Reshaping a minibinder for a bacterial deaminase

The binder covers a surface of prolines and other nonpolar side chains, bordered by charged residues, on a bacterial CMP/dCMP-type deaminase domain-containing protein. All structures and effects on binding described here come from prediction, not laboratory testing.

Target sequence: MEAHSLDVKALLALAYTKAEASPNPSTQNAALLVDATGKVLIGVMNVFVDNISLTPQRLEKPMRYKLSVHAERNAVYLAARAGIPTLGLTMVAPWASCADCAQAIVQSGVKRQVTHKQALDRSGSWMDEVELGLSILREAGVEVVVYDGSIGGVELRRDGVVWQP

Starting binder, 86 residues: SVDDISLEELRRILMAKAVELRQKAAGNTFTIGDKEKVSIEELAKAPKNADKEKVKKFRELLRKIDNFDDSDEEEIRRIAEELLSQ

A model of the two together, with the target as the first chain:
Amino acid sequence: MEAHSLDVKALLALAYTKAEASPNPSTQNAALLVDATGKVLIGVMNVFVDNISLTPQRLEKPMRYKLSVHAERNAVYLAARAGIPTLGLTMVAPWASCADCAQAIVQSGVKRQVTHKQALDRSGSWMDEVELGLSILREAGVEVVVYDGSIGGVELRRDGVVWQP
Amino acid sequence: SVDDISLEELRRILMAKAVELRQKAAGNTFTIGDKEKVSIEELAKAPKNADKEKVKKFRELLRKIDNFDDSDEEEIRRIAEELLSQ
């Protein structure tokens, strides 16, 4: 049985296309919120906090980490601003979520996260944070679907390095 | 003046400006009914083609700086002065 009626490869491709527009000089990511029919209700990328100055100092570690809005959290925030209920939606976010984003996914009532194995495998020094994030999701009953396969079609940054998903 | 700072400092300034331009042009989307929309903050700001071209020019200049063995420093500084004055 197909566990999902959603075309996860196509949704991940769309998310990666959205991620290309991310202004983050280190890592480009995106998040979609999708209903049960496969309709994309929200599409965002990781950005910096709105309406603040982006000086060279603020774009360097560790300040960059504090001022970055991860795509997963950004999706939940935009849903709140747009009046779009998040309960029961699927989040499509290629990179595995950190613990803070996992909290946002659980607390927003999102029931499923689709992520990408090739992105997860590139977690590097973030792997401990990612493992905690995954454990939070699974313990809370959020289904985690990991798509294993190449997506293609874009070039993105990860830790300042260009790669093709 | 771009002549008064090191290439390393110039690179940092150019990078920050490129990020700022991309941030202003970023379009988050949501759907109500069958119509896609950008975020409320972005509804009044359509990205301009000129802004996308400016971001491209910043990225090309940063690449030249990163490969400075193949670059003319005075030319790099001249182009940077033009881009930053806009």
């Amino acid at each position: 049985m197909e566990a999902h009626s959603l075309d996860v490869k196509a949704l991940l491709a769309l998310a990666y296309t959205k991620a290309e527009a991310s202004p983050n000089p280190s890592t480009q990511n995106a998040a979609l919120l999708v209903d049960a029919t496969g309709k994309v209700l929200i599409g965002v990328m990781n950005v910096f906090v709105d309406n603040i100055s982006l000086t060279p100092q603020r774009l360097e570690k560790p300040m960059r980490y504090k001022l970055s809005v991860h795509a997963e959290r950004n999706a939940v925030y935009l849903a709140a601003r747009a009046g779009i209920p998040t309960l029961g939606l699927t989040m499509v976010a290629p990179w595995a979520s950190c613990a803070d984003c996992a909290q946002a996914i659980v607390q927003s009532g999102v029931k499923r996260q689709v992520t990408h194995k090739q992105a997860l495998d590139r977690s590097g020094s973030w792997m401990d944070e990612v493992e905690l994030g995954l454990s939070i999701l699974r313990e809370a009953g959020v289904e985690v679907v990991v798509y294993d396969g190449s997506i293609g079609g874009v070039e993105l940054r990860r830790d300042g390095v260009v790669w093709q998903p | 003046s771009v002549d008064d700072i090191s290439l390393e400092e110039l690179r940092r300034i150019l990078m920050a400006k490129a990020v700022e331009l991309r941030q202003k042009a970023a379009g988050n989307t949501f759907t109500i009914g069958d119509k896609e929309k950008v975020s409320i903050e972005e509804l009044a700001k359509a990205p301009k083609n000129a802004d996308k071209e400016k971001v491209k020019k910043f990225r090309e200049l940063l690449r030249k700086i990163d490969n400075f063995d193949d670059s003319d420093e005075e030319e790099i500084r001249r182009i940077a002065e033009e881009l930053l004055s806009q």

At the outset, the binder's first helix lies across target Pro23, Pro25, Phe48 and Pro56, and the following loop reaches target Met45 and Leu78. Each design makes replacements in the binder and is compared with the template, the best design so far.

1. Problem: Do Ala26Gly and Arg59Lys damage binding to the target? Solution: They don't; predicted binding improves, and this design becomes the template. In the second helix, Arg59 has no stable partner, whereas Lys59 forms a salt bridge with target Glu20. Loop residue Gly26 gives up most of alanine's contact with target Met45. The binder shifts, adding contacts with target Pro25, Leu54 and Thr55. The new charge pair plausibly helps, though neither replacement is tested alone.

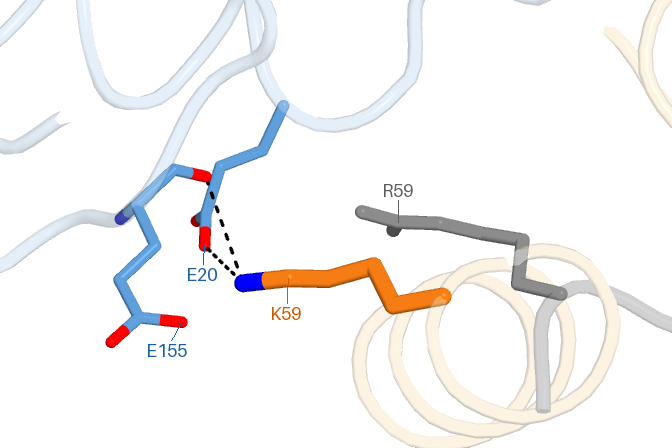
Arg59Lys beside target Glu20 and Glu155, with the old side chain gray, the new one orange and target residues blue. Throughout, dashed lines are the polar contacts of just the one model drawn; the text follows the consensus of the predictions, so the two can differ.

2. Problem: Would you keep the design with Glu20Gln and Ala44Tyr or drop it? Solution: Drop it; predicted binding suffers. In the first helix, Glu20 rests against target Leu54, while Gln20 hydrogen-bonds to that residue's backbone. Position 44, in the second helix, makes no lasting contact either way. The binder moves, bringing its Arg22 near target Arg157, and repulsion between them may contribute.

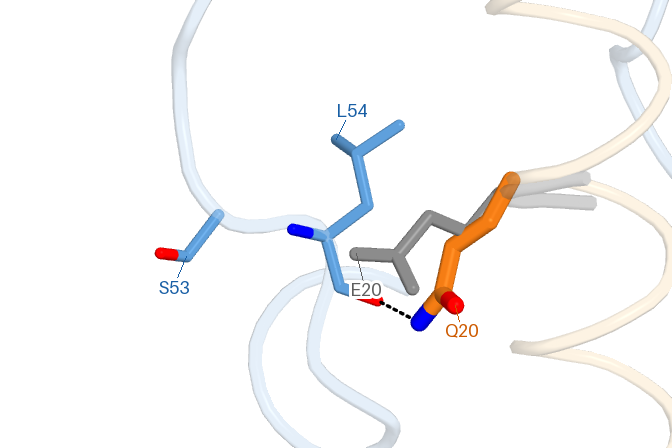
Glu20Gln near target Ser53 and Leu54.

3. Problem: How does the design with Val19Phe and Ile40Val compare with the template in affinity? Solution: It is predicted to fall far short, with no reliable placement on the target. The template's Val19, in the first helix, nestles among target Pro23, Pro25, Phe48 and Leu59, where an aromatic ring may not fit. Ile40, in the second helix, only grazes target Val40 and seems the less likely cause.

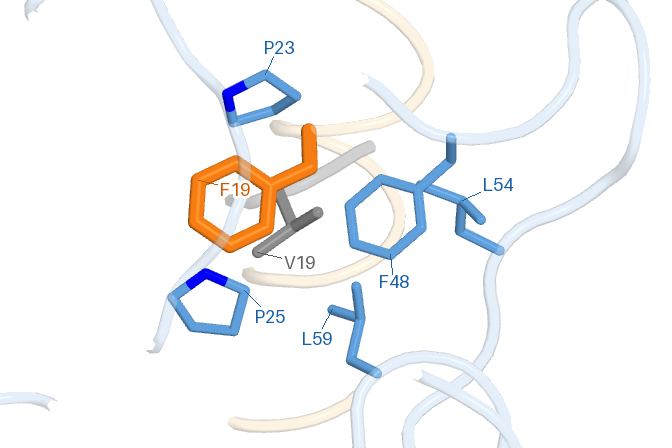
Val19Phe among target Pro23, Pro25, Phe48 and Leu59.

4. Problem: Does the design with Lys45Glu and Phe58Ser gain or lose affinity? Solution: It loses predicted affinity. Both positions lie in the second helix. Phe58 covers target Pro23, as aromatic rings often do with proline, but the small, polar serine makes no such contact. Position 45 has no regular partner with either charge, so the missing ring is the likelier explanation.

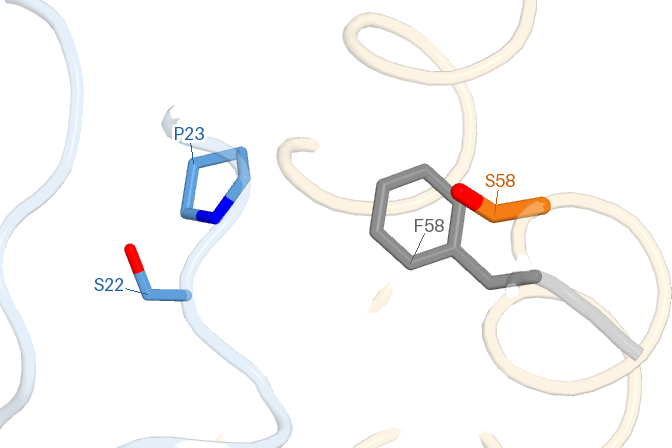
Phe58Ser near target Ser22 and Pro23.

5. Problem: How would you describe the impact of Ala44Tyr and Val55Lys on binding? Solution: Strongly negative, by prediction, and no trustworthy complex emerges. The template's Val55, in the second helix, sits against target Glu20 and Ala21. Lysine might seem a natural partner for glutamate, but this spot may need a compact nonpolar group. The bulky Tyr44 could share the blame.

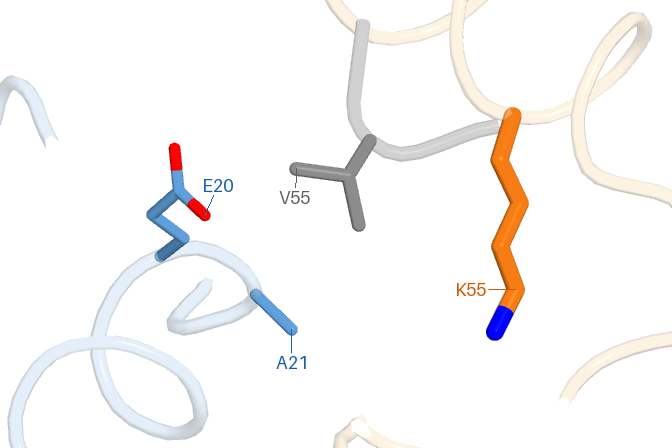
Val55Lys near target Glu20 and Ala21.

6. Problem: Do Gly27Gln and Ile40Val weaken or strengthen the binder's grip? Solution: They weaken its predicted grip. Loop residue Gly27 has no persistent contact, and glutamine merely brushes target Asp50 and Asn51. Val40 gains contact with target Leu14, but the binder shifts, and its Met15 and Asn28 leave target Pro25 and Lys18, respectively. Glycine's flexibility may matter to this loop.

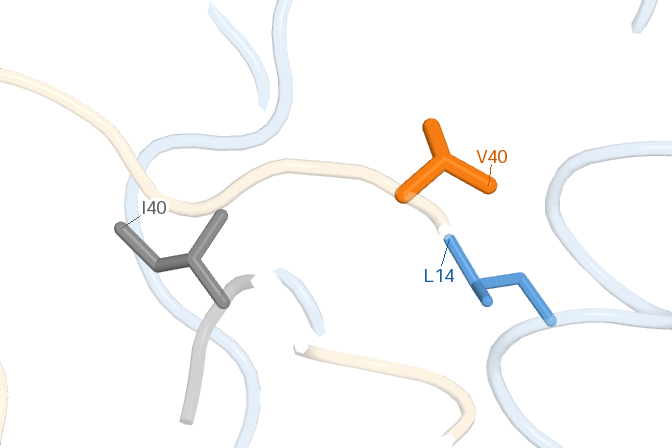
Ile40Val beside target Leu14.

7. Problem: Do Asn28Tyr and Lys45Ala damage binding? Solution: They do; predicted binding suffers greatly. Loop residue Asn28 hydrogen-bonds to the backbone of target Lys18 and touches target Ala21, whereas tyrosine lies against target Asn74 and Leu78. Binder Phe30 also loses its backbone hydrogen bond with target Gly43. With position 45 still uninvolved, the larger ring probably disturbs the loop's fit.

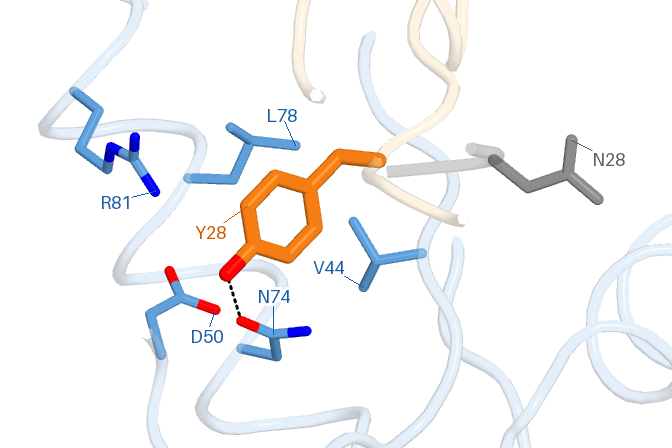
Asn28Tyr near target Val44, Asn74 and Leu78.

8. Problem: Would you keep or drop the design with Gln23Leu and Ile32Leu? Solution: Drop it; predicted binding is far poorer, and its placement is uncertain. The template's Gln23, in the first helix, fits against target Pro23, Phe48 and Leu54 and hydrogen-bonds to the Phe48 backbone. Leucine's side chain cannot make that bond, which may explain the loss. Loop residue Ile32 has only a glancing contact with target Ile84.

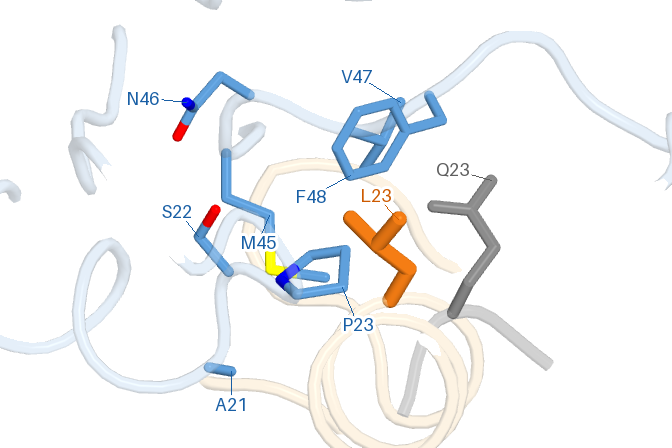
Gln23Leu near target Pro23, Val47 and Phe48.

9. Problem: How does the design with Gln23Trp and Asn28Asp compare with the template? Solution: Its predicted affinity falls far short, and no convincing binding position is found. Tryptophan is much bulkier than the glutamine that bonds to target Phe48. Aspartate keeps asparagine's shape but cannot normally donate a hydrogen bond, which may cost the link to the target Lys18 backbone. Either could be responsible.

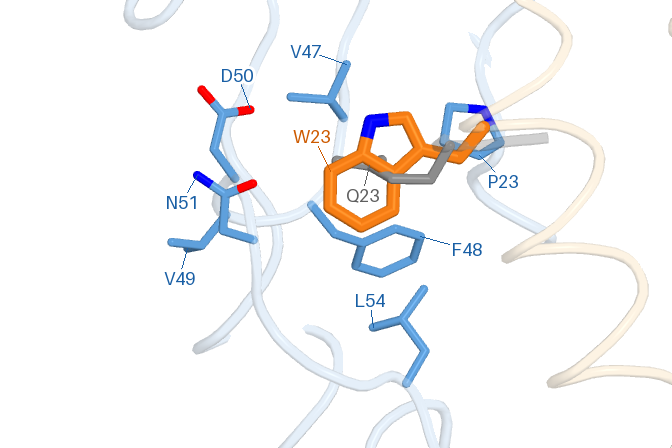
Gln23Trp near target Pro23, Phe48 and Leu54.

10. Problem: Does the design with Ile32Pro and Pro47Val gain or lose affinity? Solution: It gains a great deal of predicted affinity and becomes the template. Pro32 settles on target Val40 and Leu41, replacing isoleucine's marginal contact. In the second helix, Pro47 has no stable partner, but Val47 meets target Leu14, Thr17 and Lys18. New hydrogen bonds join the binder's Gly27 backbone to target Lys18, and its Asn28 to target Met45 and Asn74. Adding proline may stiffen the loop, and removing it may steady the helix, but their contributions cannot be separated.

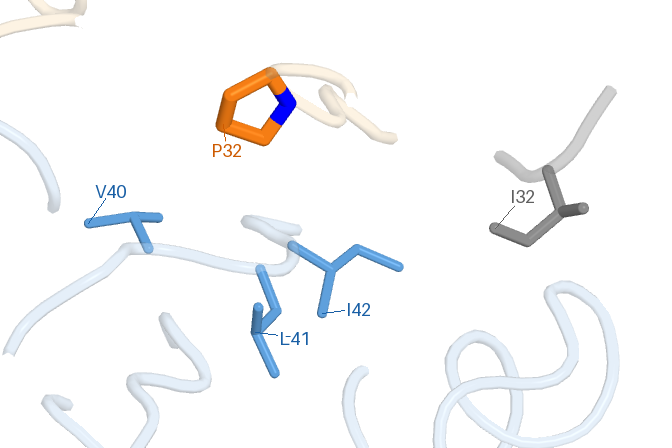
Ile32Pro beside target Val40, Leu41 and Ile42.

11. Problem: How would you describe the impact of Thr29Leu and Ile40Val? Solution: Negligible, according to the prediction, so the template stays. Loop residue 29 keeps its contact with target Leu78 while trading target Val44 for Ile42, and binder Asn28 loses its backbone bond to target Met45. Val40 touches target Ala10, Leu11 and Leu14 just as isoleucine does, suggesting that either branched side chain serves.

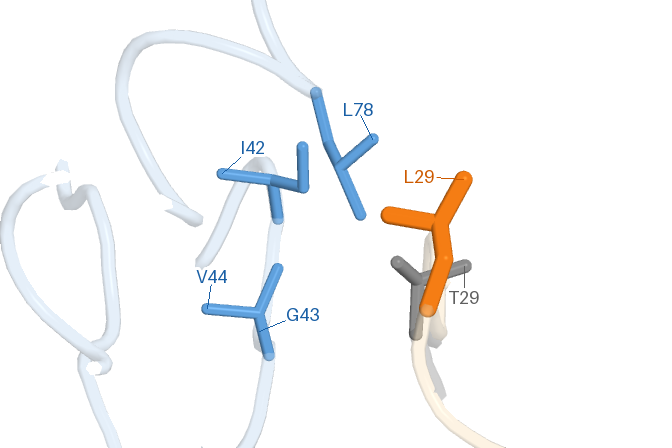
Thr29Leu near target Ile42, Val44 and Leu78.

12. Problem: Do Gly27Gln and Val55Lys weaken or strengthen the grip? Solution: They weaken the predicted grip sharply. Gln27 hydrogen-bonds to target Asp50, but glycine's backbone bond to target Lys18 disappears. Lys55 abandons valine's contacts with target Glu20 and Ala21 and finds no salt bridge. The binder shifts, and its first helix loses some contacts. Both replacements appear in earlier, poorer designs, so both remain suspect.

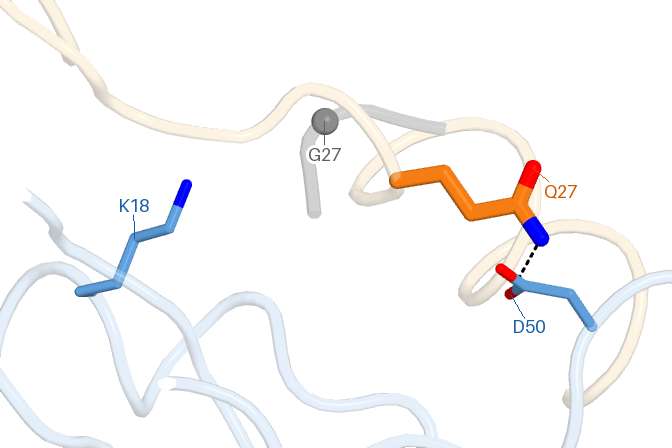
Gly27Gln near target Lys18 and Asp50.

13. Problem: Do Val19Ile and Asn67Gly damage binding? Solution: They do, severely, in the prediction. Ile19 still touches target Pro23, Pro25 and Phe48 but exchanges target Leu59 for Leu54, and binder Arg12 loses its salt bridge with target Glu60. Even one extra carbon may crowd this site. Position 67 has no steady contact before or after, although glycine could destabilize the second helix.

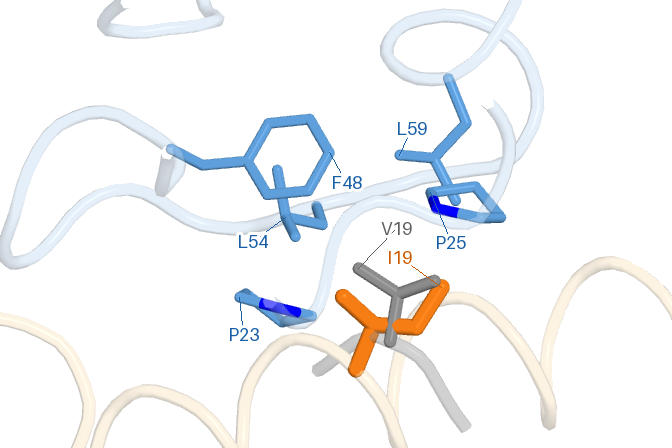
Val19Ile among target Pro23, Pro25, Phe48, Leu54 and Leu59.

14. Problem: Would you keep or drop the design with Gly27Leu and Asn28Tyr? Solution: Drop it; predicted binding suffers heavily. The backbone hydrogen bonds to target Lys18 and Met45 survive, but Tyr28 leans on target Met45 and Val47 and lacks asparagine's bond to target Asn74. Binder Met15, Gln23 and Leu62 each lose a contact too. Extra bulk in the loop may unsettle the helices.

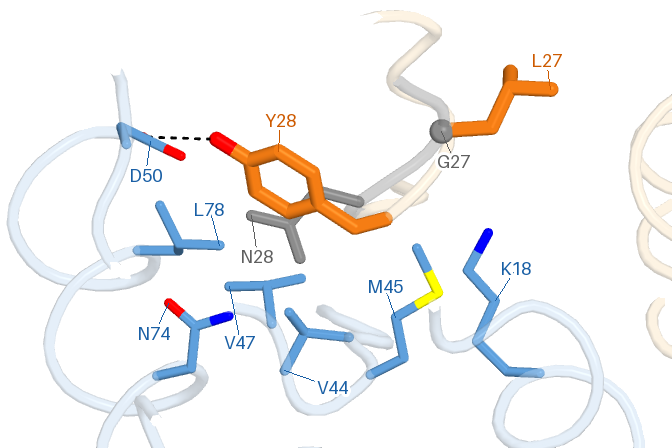
Gly27Leu and Asn28Tyr near target Lys18, Met45, Val47 and Asn74.

15. Problem: How does the design with Ala16Arg and Phe30Glu compare with the template? Solution: Its predicted affinity is far lower, with no dependable arrangement on the target. The template's loop residue Phe30 lodges among target Leu14, Lys18, Leu32, Val40 and Gly43, a largely nonpolar site that probably disfavors glutamate. In the first helix, Ala16 lies against target Thr55 and Pro56, where arginine may lack room.

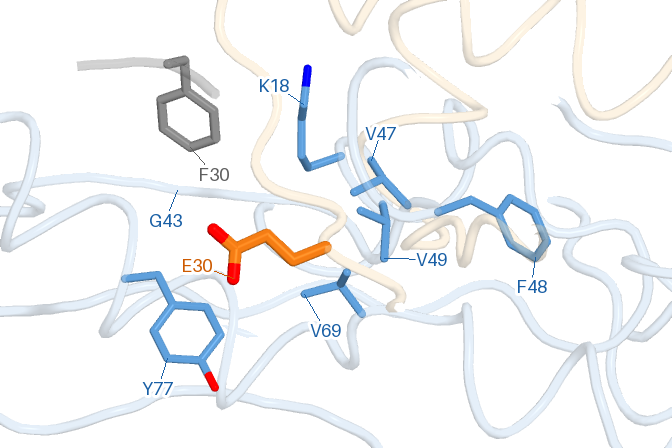
Phe30Glu near target Lys18 and Gly43.

16. Problem: Does the design with Ala16Tyr and Ala44Asp gain or lose affinity? Solution: It loses much predicted affinity. Tyr16 gives up target Thr55, keeps Pro56, reaches Leu59 and hydrogen-bonds to Glu60. Asp44 moves from alanine's partner, target Leu14, to target Val40, putting charge against a nonpolar surface. The binder shifts and its loop loses backbone bonds to target Lys18 and Met45, which may outweigh tyrosine's additions.

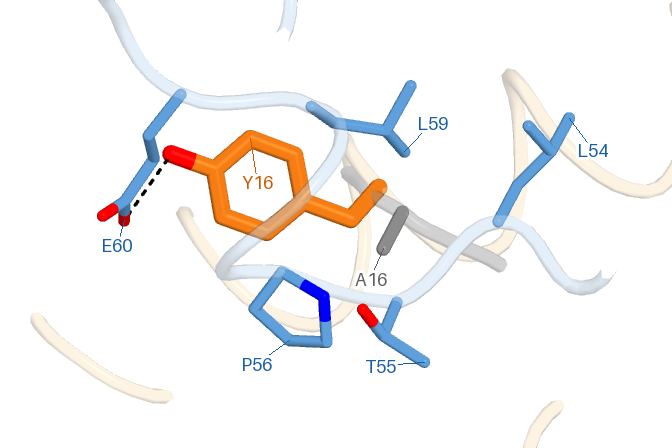
Ala16Tyr near target Thr55, Pro56, Leu59 and Glu60.

17. Problem: How would you describe the impact of Arg22Tyr and Gln23Leu? Solution: Strongly negative, as modelled, with no credible bound position. In the template, these first-helix neighbors both touch target Pro23, with Arg22 bonding to the backbone of target Ala21 and Gln23 to that of target Phe48. Losing those bonds is a plausible cause, particularly as every design replacing Gln23 fares poorly.

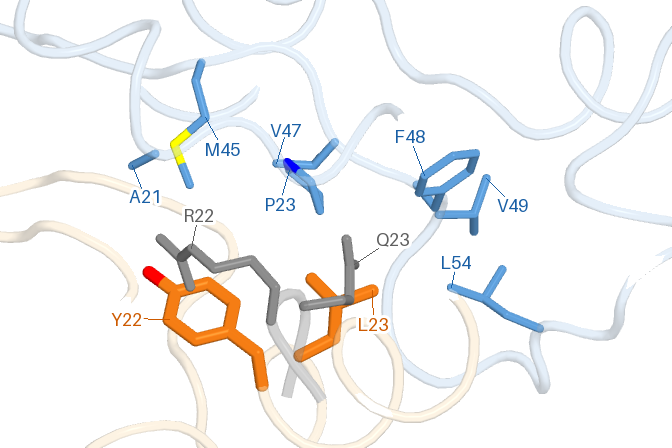
Arg22Tyr and Gln23Leu near target Ala21, Pro23 and Phe48.

The best overall is design 10, which carries Ala26Gly, Ile32Pro, Pro47Val and Arg59Lys. It is predicted to bind far better than the starting binder, with a confidently modelled interface.

Final sequence: SVDDISLEELRRILMAKAVELRQKAGGNTFTPGDKEKVSIEELAKAVKNADKEKVKKFKELLRKIDNFDDSDEEEIRRIAEELLSQ

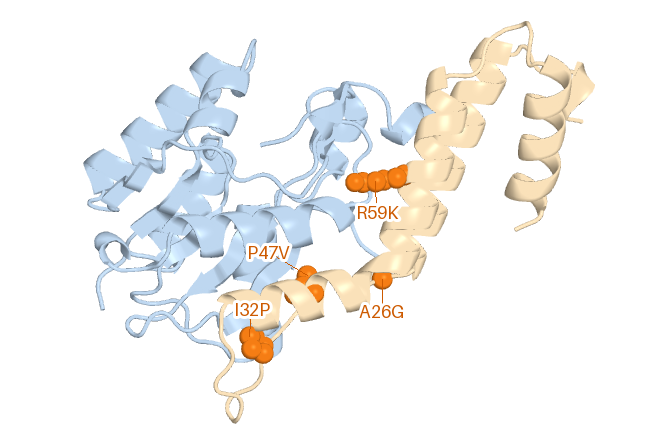
The final complex, with the target pale blue, the binder pale orange and side chains that differ from the start as orange spheres.

What does this target want from a binder? With replacements tested only in pairs, preferences at single positions are inferences. In the first helix, the predictions favor a small Ala16 against target Pro56, a compact Val19 between target Pro23, Pro25 and Phe48, and hydrogen-bond donors at 22 and 23 for the target's backbone. In the loop, they favor glycine at 27, asparagine at 28, an aromatic ring at 30 and proline at 32.

In the second helix, they favor nonpolar side chains at 40, 44 and 47 over target Leu14, valine at 55 against target Ala21, and phenylalanine at 58 on target Pro23. Salt bridges complete the interface, pairing binder Arg12, Asp51, Lys59 and Asp66 with target Glu60, Lys18, Glu20 and Arg157, respectively. The predictions disfavor added bulk at 16, 19, 27 and 28, charge at 30, 44 and 55, and replacements that gain a contact while sacrificing hydrogen bonds to the target's backbone.